User: The target is a lipoprotein from Tenacibaculum, possibly a single domain of it: MKNTIICCCLILTISCKKQSVNPVNLIVANNVATQYTTTQTPLNYFDSQKRKNSEPYKLKLASKKLQNNEYDLSISMELFDNAHFISPNAKREFKGKFKVVFNTTDKFSLLGKLIEKPLSVEEYDEHPFTNGTVNWVRKNTTYRQKIKLNSTKNFQIKGYIQFTIEPRCTLEKISFIIKQVNGKMSVELFGC

The starting minibinder is: SLNDLAISKSSYEKIISKAKEYVETGNEEVKKELKKILGKIGWDEEDVELILEYARKELEKEKQ

The predicted pose of the binder on its target:
């Protein structure tokens, strides 16, 4: 019998605004999904005053099984019309910095760092709230994190992805769940 | 601190314009609108007060 990867979907976007973890914790925490998931209702429908596809971004989660209970999680950010966000690689501790946060558990481990591709480039912003360098992500970008599952038991782990999207200037908080059920790992986006 | 508040230039300009308007007019509806904008990016009352104080100082400089 062939092991079949559990198909899931996902998504969502309700930002339950909440206090964040600083970027150092991002290296510890990441994520997971079997494929892209965008939560559907109602958050997949964005209204525009003048555009057919006016959503400022589309976020997709996917995971790929590697070897030895390791998975490669990817978060794909597709950006539309000047949309941009602050890279997790920005050196300063900006409140709206992109980050991925998991509830802590011994049920899995993060292997290595969160990888940004393509890498963001530092820009100098002169206005008084910044007056310094910021890594603005302005291109479609994928984040990858390896994880290792440390348990064969069924479990669920909640997490979220958080970032401020400009120029709309809204803090986005996108919740997800990692599930292991009968030895198969999946991830789902889900709304607050 | 204001230095931890990286936002786009256009967002900065909108926020500062609203803050200055409140400082100049005392119109509480303007302050309510400012709080709504800042709430969408998760900034709290302490952040609001920091921004209002910054706007007051900028307006004082403009009087000289």

Where do they meet?

Reply: The binder's opening loop lies along target loops bearing Arg92, Phe94, Lys95 and His127 to Phe129. Its three helices add contacts there and on a target strand bearing Glu166 and Cys169 to Leu171. All structures and binding outcomes here are computed, and none has been measured.

User: I'm tempted to drop K14M+K18Y. Would I miss a better binder?

Reply: No, predicted binding declines. These first-helix positions make no lasting target contact, either as lysines or after the swaps, so the contacts don't explain the loss.

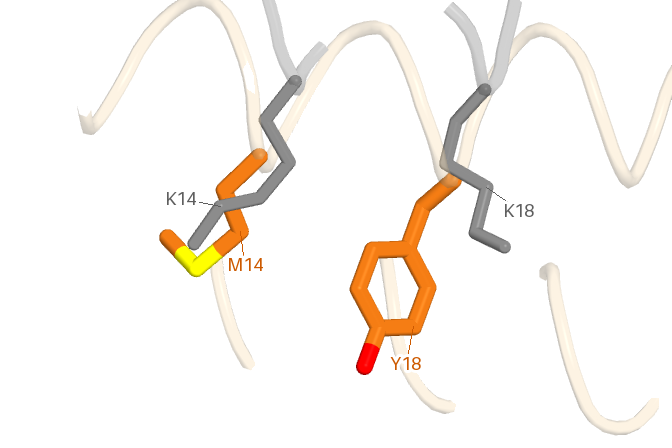
K14M+K18Y, with old side chains gray and new ones orange; target residues, blue elsewhere, are too distant to appear. Each close-up shows one of several predicted models, with close polar atoms joined by dashes; a bond that most other predictions lack is treated as absent in the text.

User: Is L2I+Y12W expected to raise or lower affinity?

Reply: It is expected to lower it sharply. Binder Leu2 rests on target Phe129, but isoleucine loses that contact. Trp12 keeps tyrosine's partners, target His127, Pro128 and Phe129. Binder Leu5 gains backbone hydrogen bonds while Ile7 loses its hold, suggesting that the loop shifts.

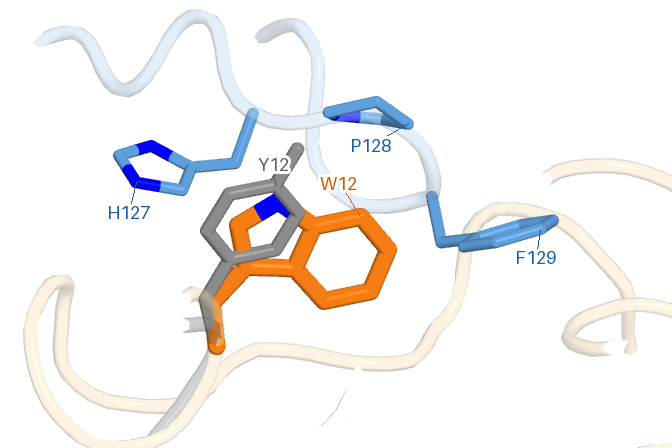
Y12W beside target His127, Pro128 and Phe129, with the old binder laid onto the new pose.

User: Should D47I+Y54R keep, gain or lose binding?

Reply: It is predicted to lose a great deal. In the third helix, Asp47 forms a salt bridge with target Lys95, whereas isoleucine can only lean against it. Arg54 still touches target Pro128, but lacks the aromatic face that suits a proline ring. Either change could be costly.

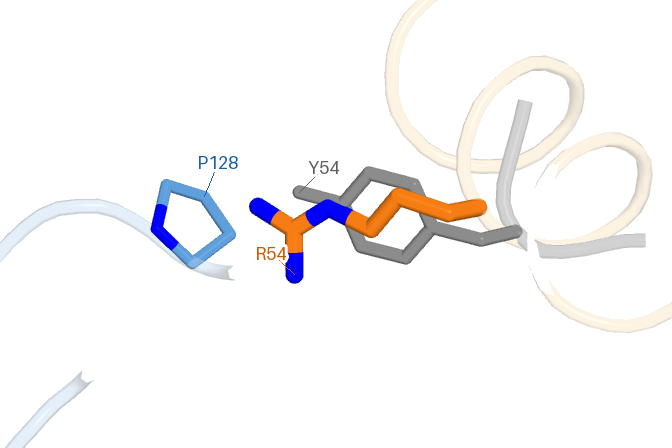
Y54R beside target Pro128.

User: Would skipping A6G+I41L mean missing a better binder?

Reply: Yes, it is predicted to bind better and becomes the best design so far. Binder Ala6 touches target Phe94; glycine instead makes a backbone hydrogen bond with Phe129, perhaps because it allows bends that alanine resists. Leu41, in the second helix, keeps target Cys169 but leaves Thr170. Binder Asp4 also gains a salt bridge to target Arg92, and Ser8 reaches target Trp136. Neither swap can claim the gain alone.

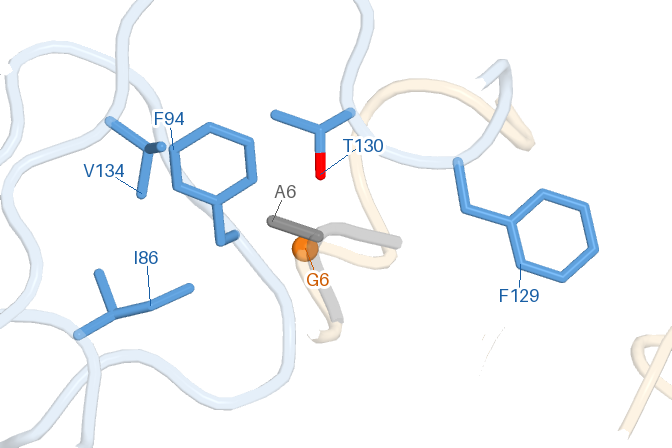
A6G among target Ile86, Phe94, Phe129, Thr130 and Val134.

User: On that new background, is I7V+K14M expected to enhance or reduce affinity?

Reply: It is expected to enhance it, so these swaps also join the best design so far. The smaller Val7 preserves the loop's backbone bond to target His127 and its contact with Phe129. Met14 now lies against target Cys169, a good nonpolar partner, and binder Ile16 reaches Phe129. K14M made no steady contact in the first trial, so its role may depend on its surroundings.

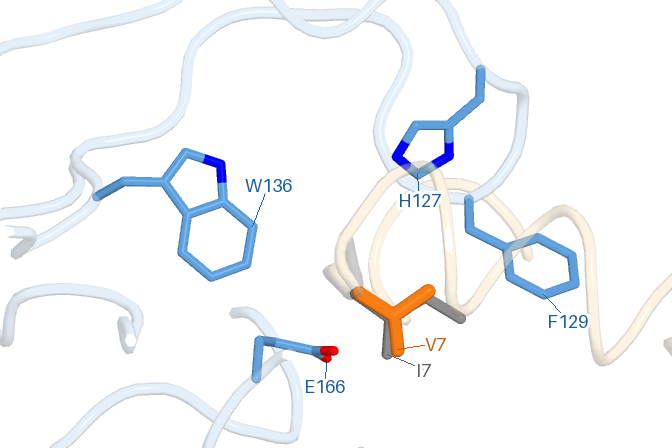
I7V near target His127, Phe129, Trp136 and Glu166.

User: Is N3G+I16M likely to keep, gain or lose binding?

Reply: It is predicted to keep about the same binding, and isn't carried forward. Gly3 retains the backbone bond to target Arg92 but loses asparagine's bond to the backbone of Pro128. Met16 covers target Phe129 as isoleucine does. Binder Leu5 loses a backbone bond and Val7 gains one, which may even things out.

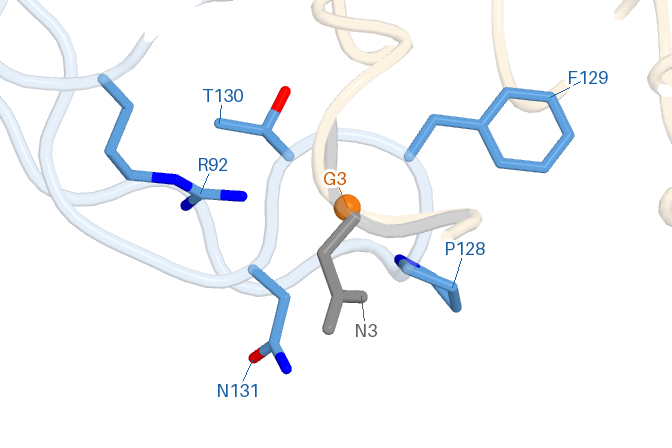
N3G near target Arg92 and Pro128 to Asn131.

User: If I drop L2F+S11E, do I miss an improvement?

Reply: No, predicted binding is far worse, with no trustworthy pose to inspect. In the best design so far, Leu2 touches target Phe129, and Ser11 hydrogen-bonds to target Glu166. Glutamate would put a negative charge beside that acid, a plausible cause, though the larger Phe2 could contribute.

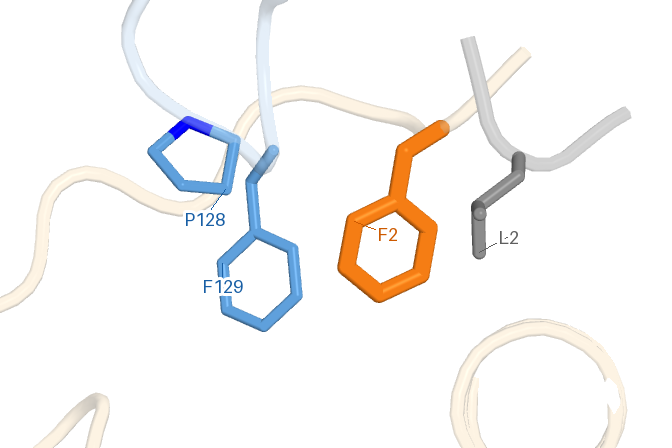
L2F near target Pro128 and Phe129.

User: Which way is Y12I+G42M expected to move affinity?

Reply: Far down, and the placement of the binder becomes uncertain. Binder Tyr12 spans target His127, Pro128 and Phe129, a patch that a short, branched isoleucine probably covers poorly. Gly42 only grazes target Leu171, but methionine might strain that binder loop.

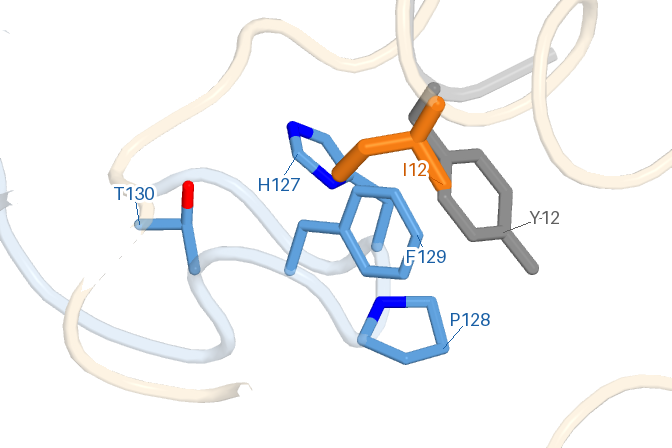
Y12I near target His127 to Thr130, with the variant laid onto the earlier pose.

User: What is the forecast for L5Y+I15L: keep, gain or lose?

Reply: Binding is predicted to stay about level, so the best design so far stands. Tyr5 lies against target Lys95 and Phe129 as leucine does, though its backbone bond to Phe129 goes. Leu15 takes over isoleucine's contact with that ring. Both positions seem to allow some variety in hydrophobic shape.

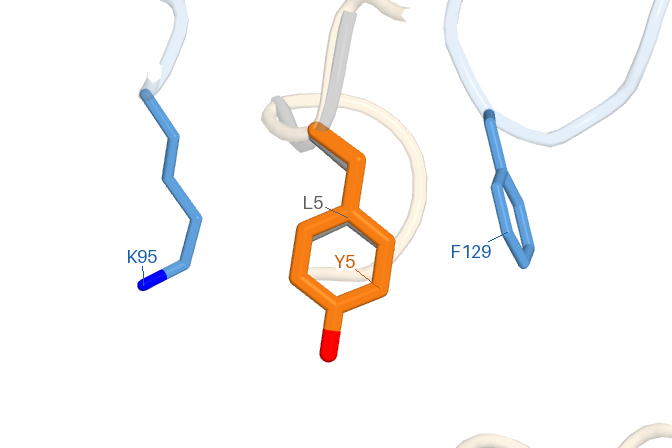
L5Y beside target Lys95 and Phe129.

User: Would leaving out L5E+V7M cost me a better binder?

Reply: No, modelled binding falls steeply. Glu5 gains a salt bridge to target Lys95 but stops packing against Phe129. Met7 still touches that ring, but its backbone bond moves from target His127 to Thr130. Binder Asn3, Asp4 and Ser8 each lose a hydrogen bond too. The new charge pair apparently cannot make up for a disturbed loop.

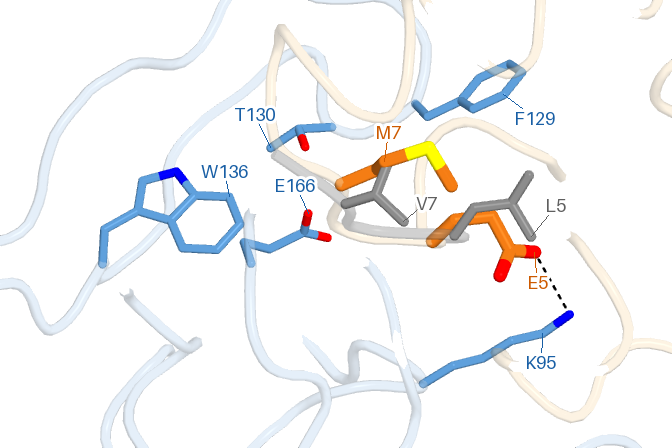
L5E+V7M near target Lys95, Phe129, Thr130, Trp136 and Glu166, with the old binder laid onto the new pose.

User: Is D4L+K40R expected to enhance or reduce affinity?

Reply: Neither is expected, and it isn't adopted. Leu4 trades the salt bridge with target Arg92 for packing against Arg92 and Phe94, keeping its backbone bond to Lys95. Arg40, in the second helix, matches lysine's contact with target Thr170 and backbone bond to Leu171. Preserving those main-chain bonds may be what matters.

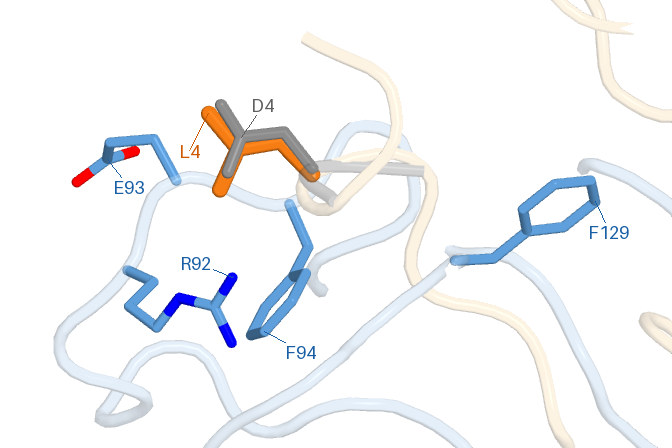
D4L near target Arg92, Glu93, Phe94 and Phe129.

User: Does N3S+L41E look likely to keep, gain or lose binding?

Reply: A large loss is predicted. Ser3 exchanges the bond to target Pro128 for another to Arg92. Glu41 still touches target Cys169, but brings its charge close to Glu166, and binder Met14 comes off Cys169. Since position 3 accepted glycine in another pairing, repulsion between the acids is the likelier cause.

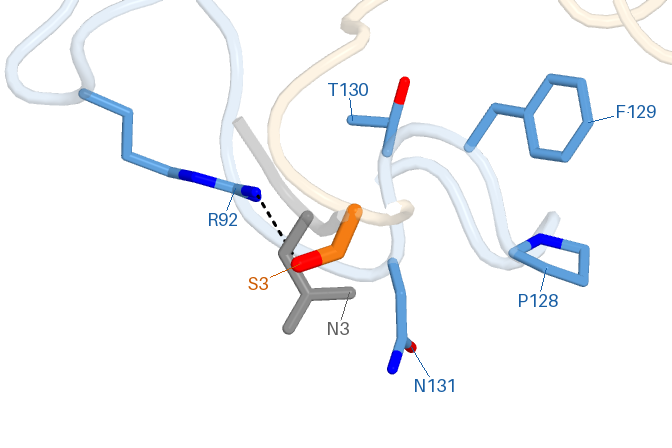
N3S near target Arg92 and Pro128 to Asn131.

User: Suppose I drop S8W+K40V. Am I passing up a gain?

Reply: No, it is predicted to bind far worse, and no reliable pose emerges. Binder Ser8 nestles against target Trp136 and bonds to Glu166 through both side chain and backbone. Tryptophan probably doesn't fit there. Val40 could also weaken the contact with target Thr170 or unsettle the helix.

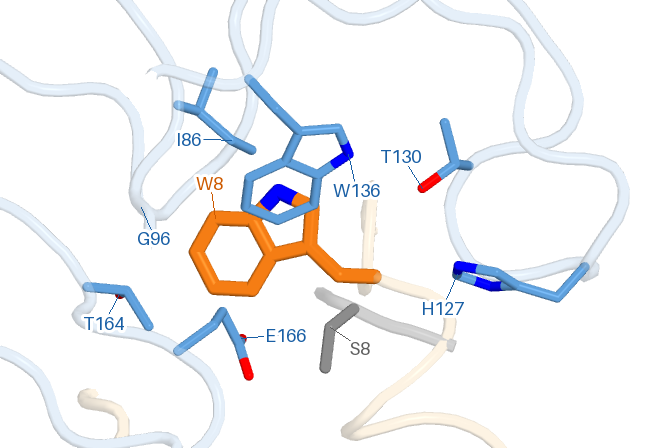
S8W near target His127, Trp136, Thr164 and Glu166, with the variant laid onto the earlier pose.

User: Is V7M+Y54A expected to strengthen or weaken binding?

Reply: It is expected to weaken it greatly. Met7 again loses the backbone bond to target His127, and Ala54 is too short to reach target Pro128. Binder Tyr12 also slips off His127. Each position has now figured in two large losses, though always with another swap.

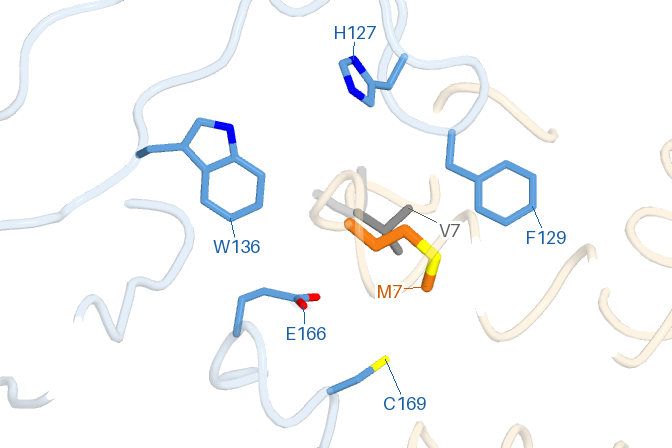
V7M near target His127, Phe129, Trp136, Glu166 and Cys169.

User: Should I expect V7I+Y12F to keep, gain or lose binding?

Reply: Expect a loss. Ile7, the starting residue, keeps valine's contacts and adds a backbone bond to target Thr130. Phe12 lacks tyrosine's hydroxyl but touches the same target residues. Binder Leu5 loses its backbone bond to target Phe129, but that also happened in trials that held level, so the contacts offer no clear explanation.

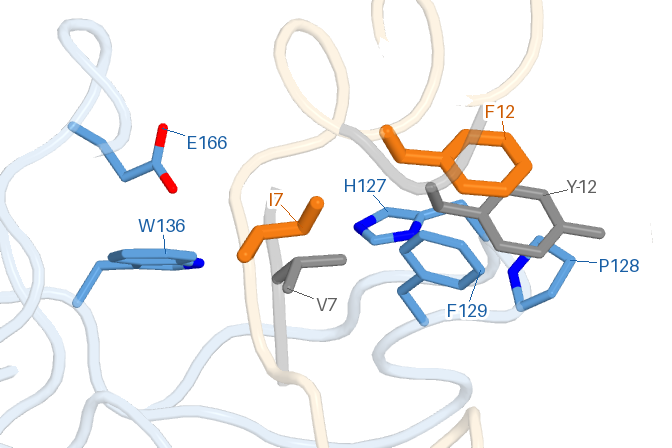
V7I+Y12F near target His127, Pro128, Phe129, Trp136 and Glu166.

User: I'm tempted to set L5W+S8Y aside. Would I overlook a better binder?

Reply: No, predicted binding is much poorer, with no dependable pose. Binder position 5, against target Lys95 and Phe129, accepted tyrosine earlier, although tryptophan is bigger still. Suspicion falls more on Tyr8, as another bulky ring replacing the small serine at target Glu166.

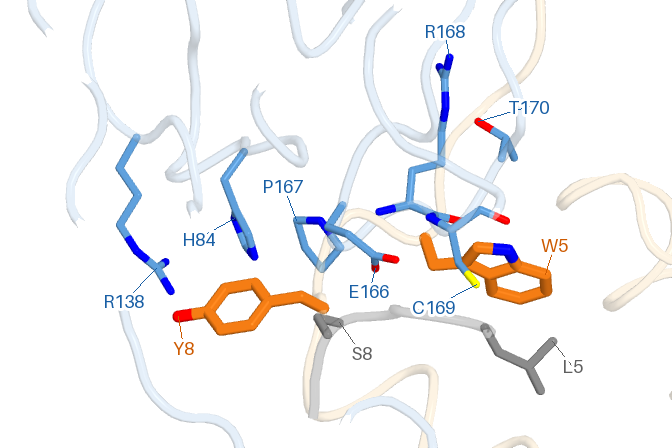
L5W+S8Y near target His84, Arg138 and Glu166 to Thr170, with the variant laid onto the earlier pose.

User: Is S11T+Y12E expected to enhance or reduce affinity?

Reply: It is expected to reduce it. Thr11 keeps serine's bond to target Glu166 and contact with Cys169. Glu12 retains tyrosine's partners and adds a bond to the backbone of target Phe129. However, binder Val7 loses its bond to His127, and Met14 leaves Cys169. Similar contacts at the swapped positions can hide a looser fit nearby.

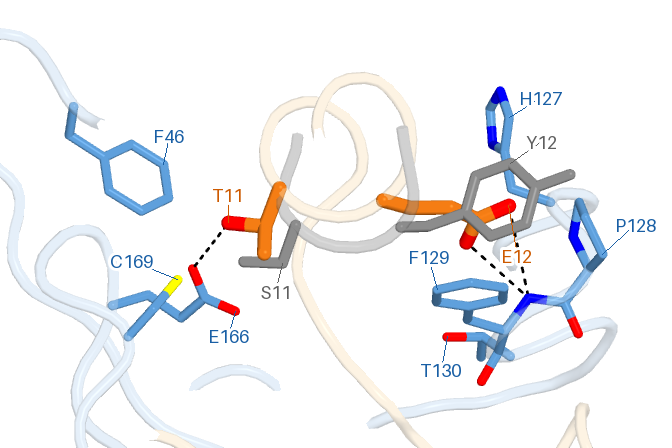
S11T+Y12E near target His127 to Thr130, Glu166 and Cys169.

User: Which design comes out best overall?

Reply: The one carrying A6G+I7V+K14M+I41L. It is predicted to bind far better than the start, with a confidently modelled interface: SLNDLGVSKSSYEMIISKAKEYVETGNEEVKKELKKILGKLGWDEEDVELILEYARKELEKEKQ

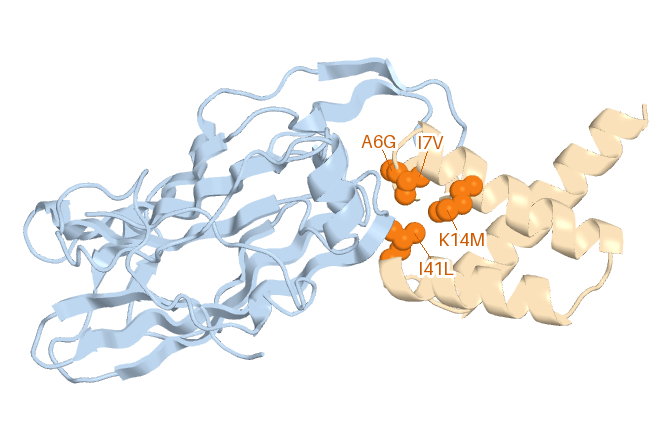
The whole complex, with the target pale blue, the binder pale orange and side chains that differ from the start as orange spheres.

User: So what does this target want from a binder?

Reply: Swaps came in pairs, so preferences at single positions are inferences. The predictions favor a hydrophobic cradle for target Phe129, formed by binder Leu2, Leu5, Val7, Tyr12, Ile15, Ile16 and Ile51. They also favor an opening loop that bonds through its backbone to target Arg92, Lys95, His127 and Phe129, with glycine at 6 and valine at 7.

At target Glu166, they favor small hydroxyl side chains, binder Ser8 and Ser11, with nonpolar Met14 and Leu41 against nearby Cys169. Binder Tyr12 and Tyr54 cover target Pro128, Asp47 pairs with target Lys95, and a long basic residue at 40 lies along target Thr170. Binder positions 3, 4, 5, 15 and 16 allow some variation.

The predictions argue against bulky rings at 8, acids at 11 or 41 beside target Glu166, methionine at 7, glutamate at 5, and replacing Leu2, Tyr12, Asp47 or Tyr54.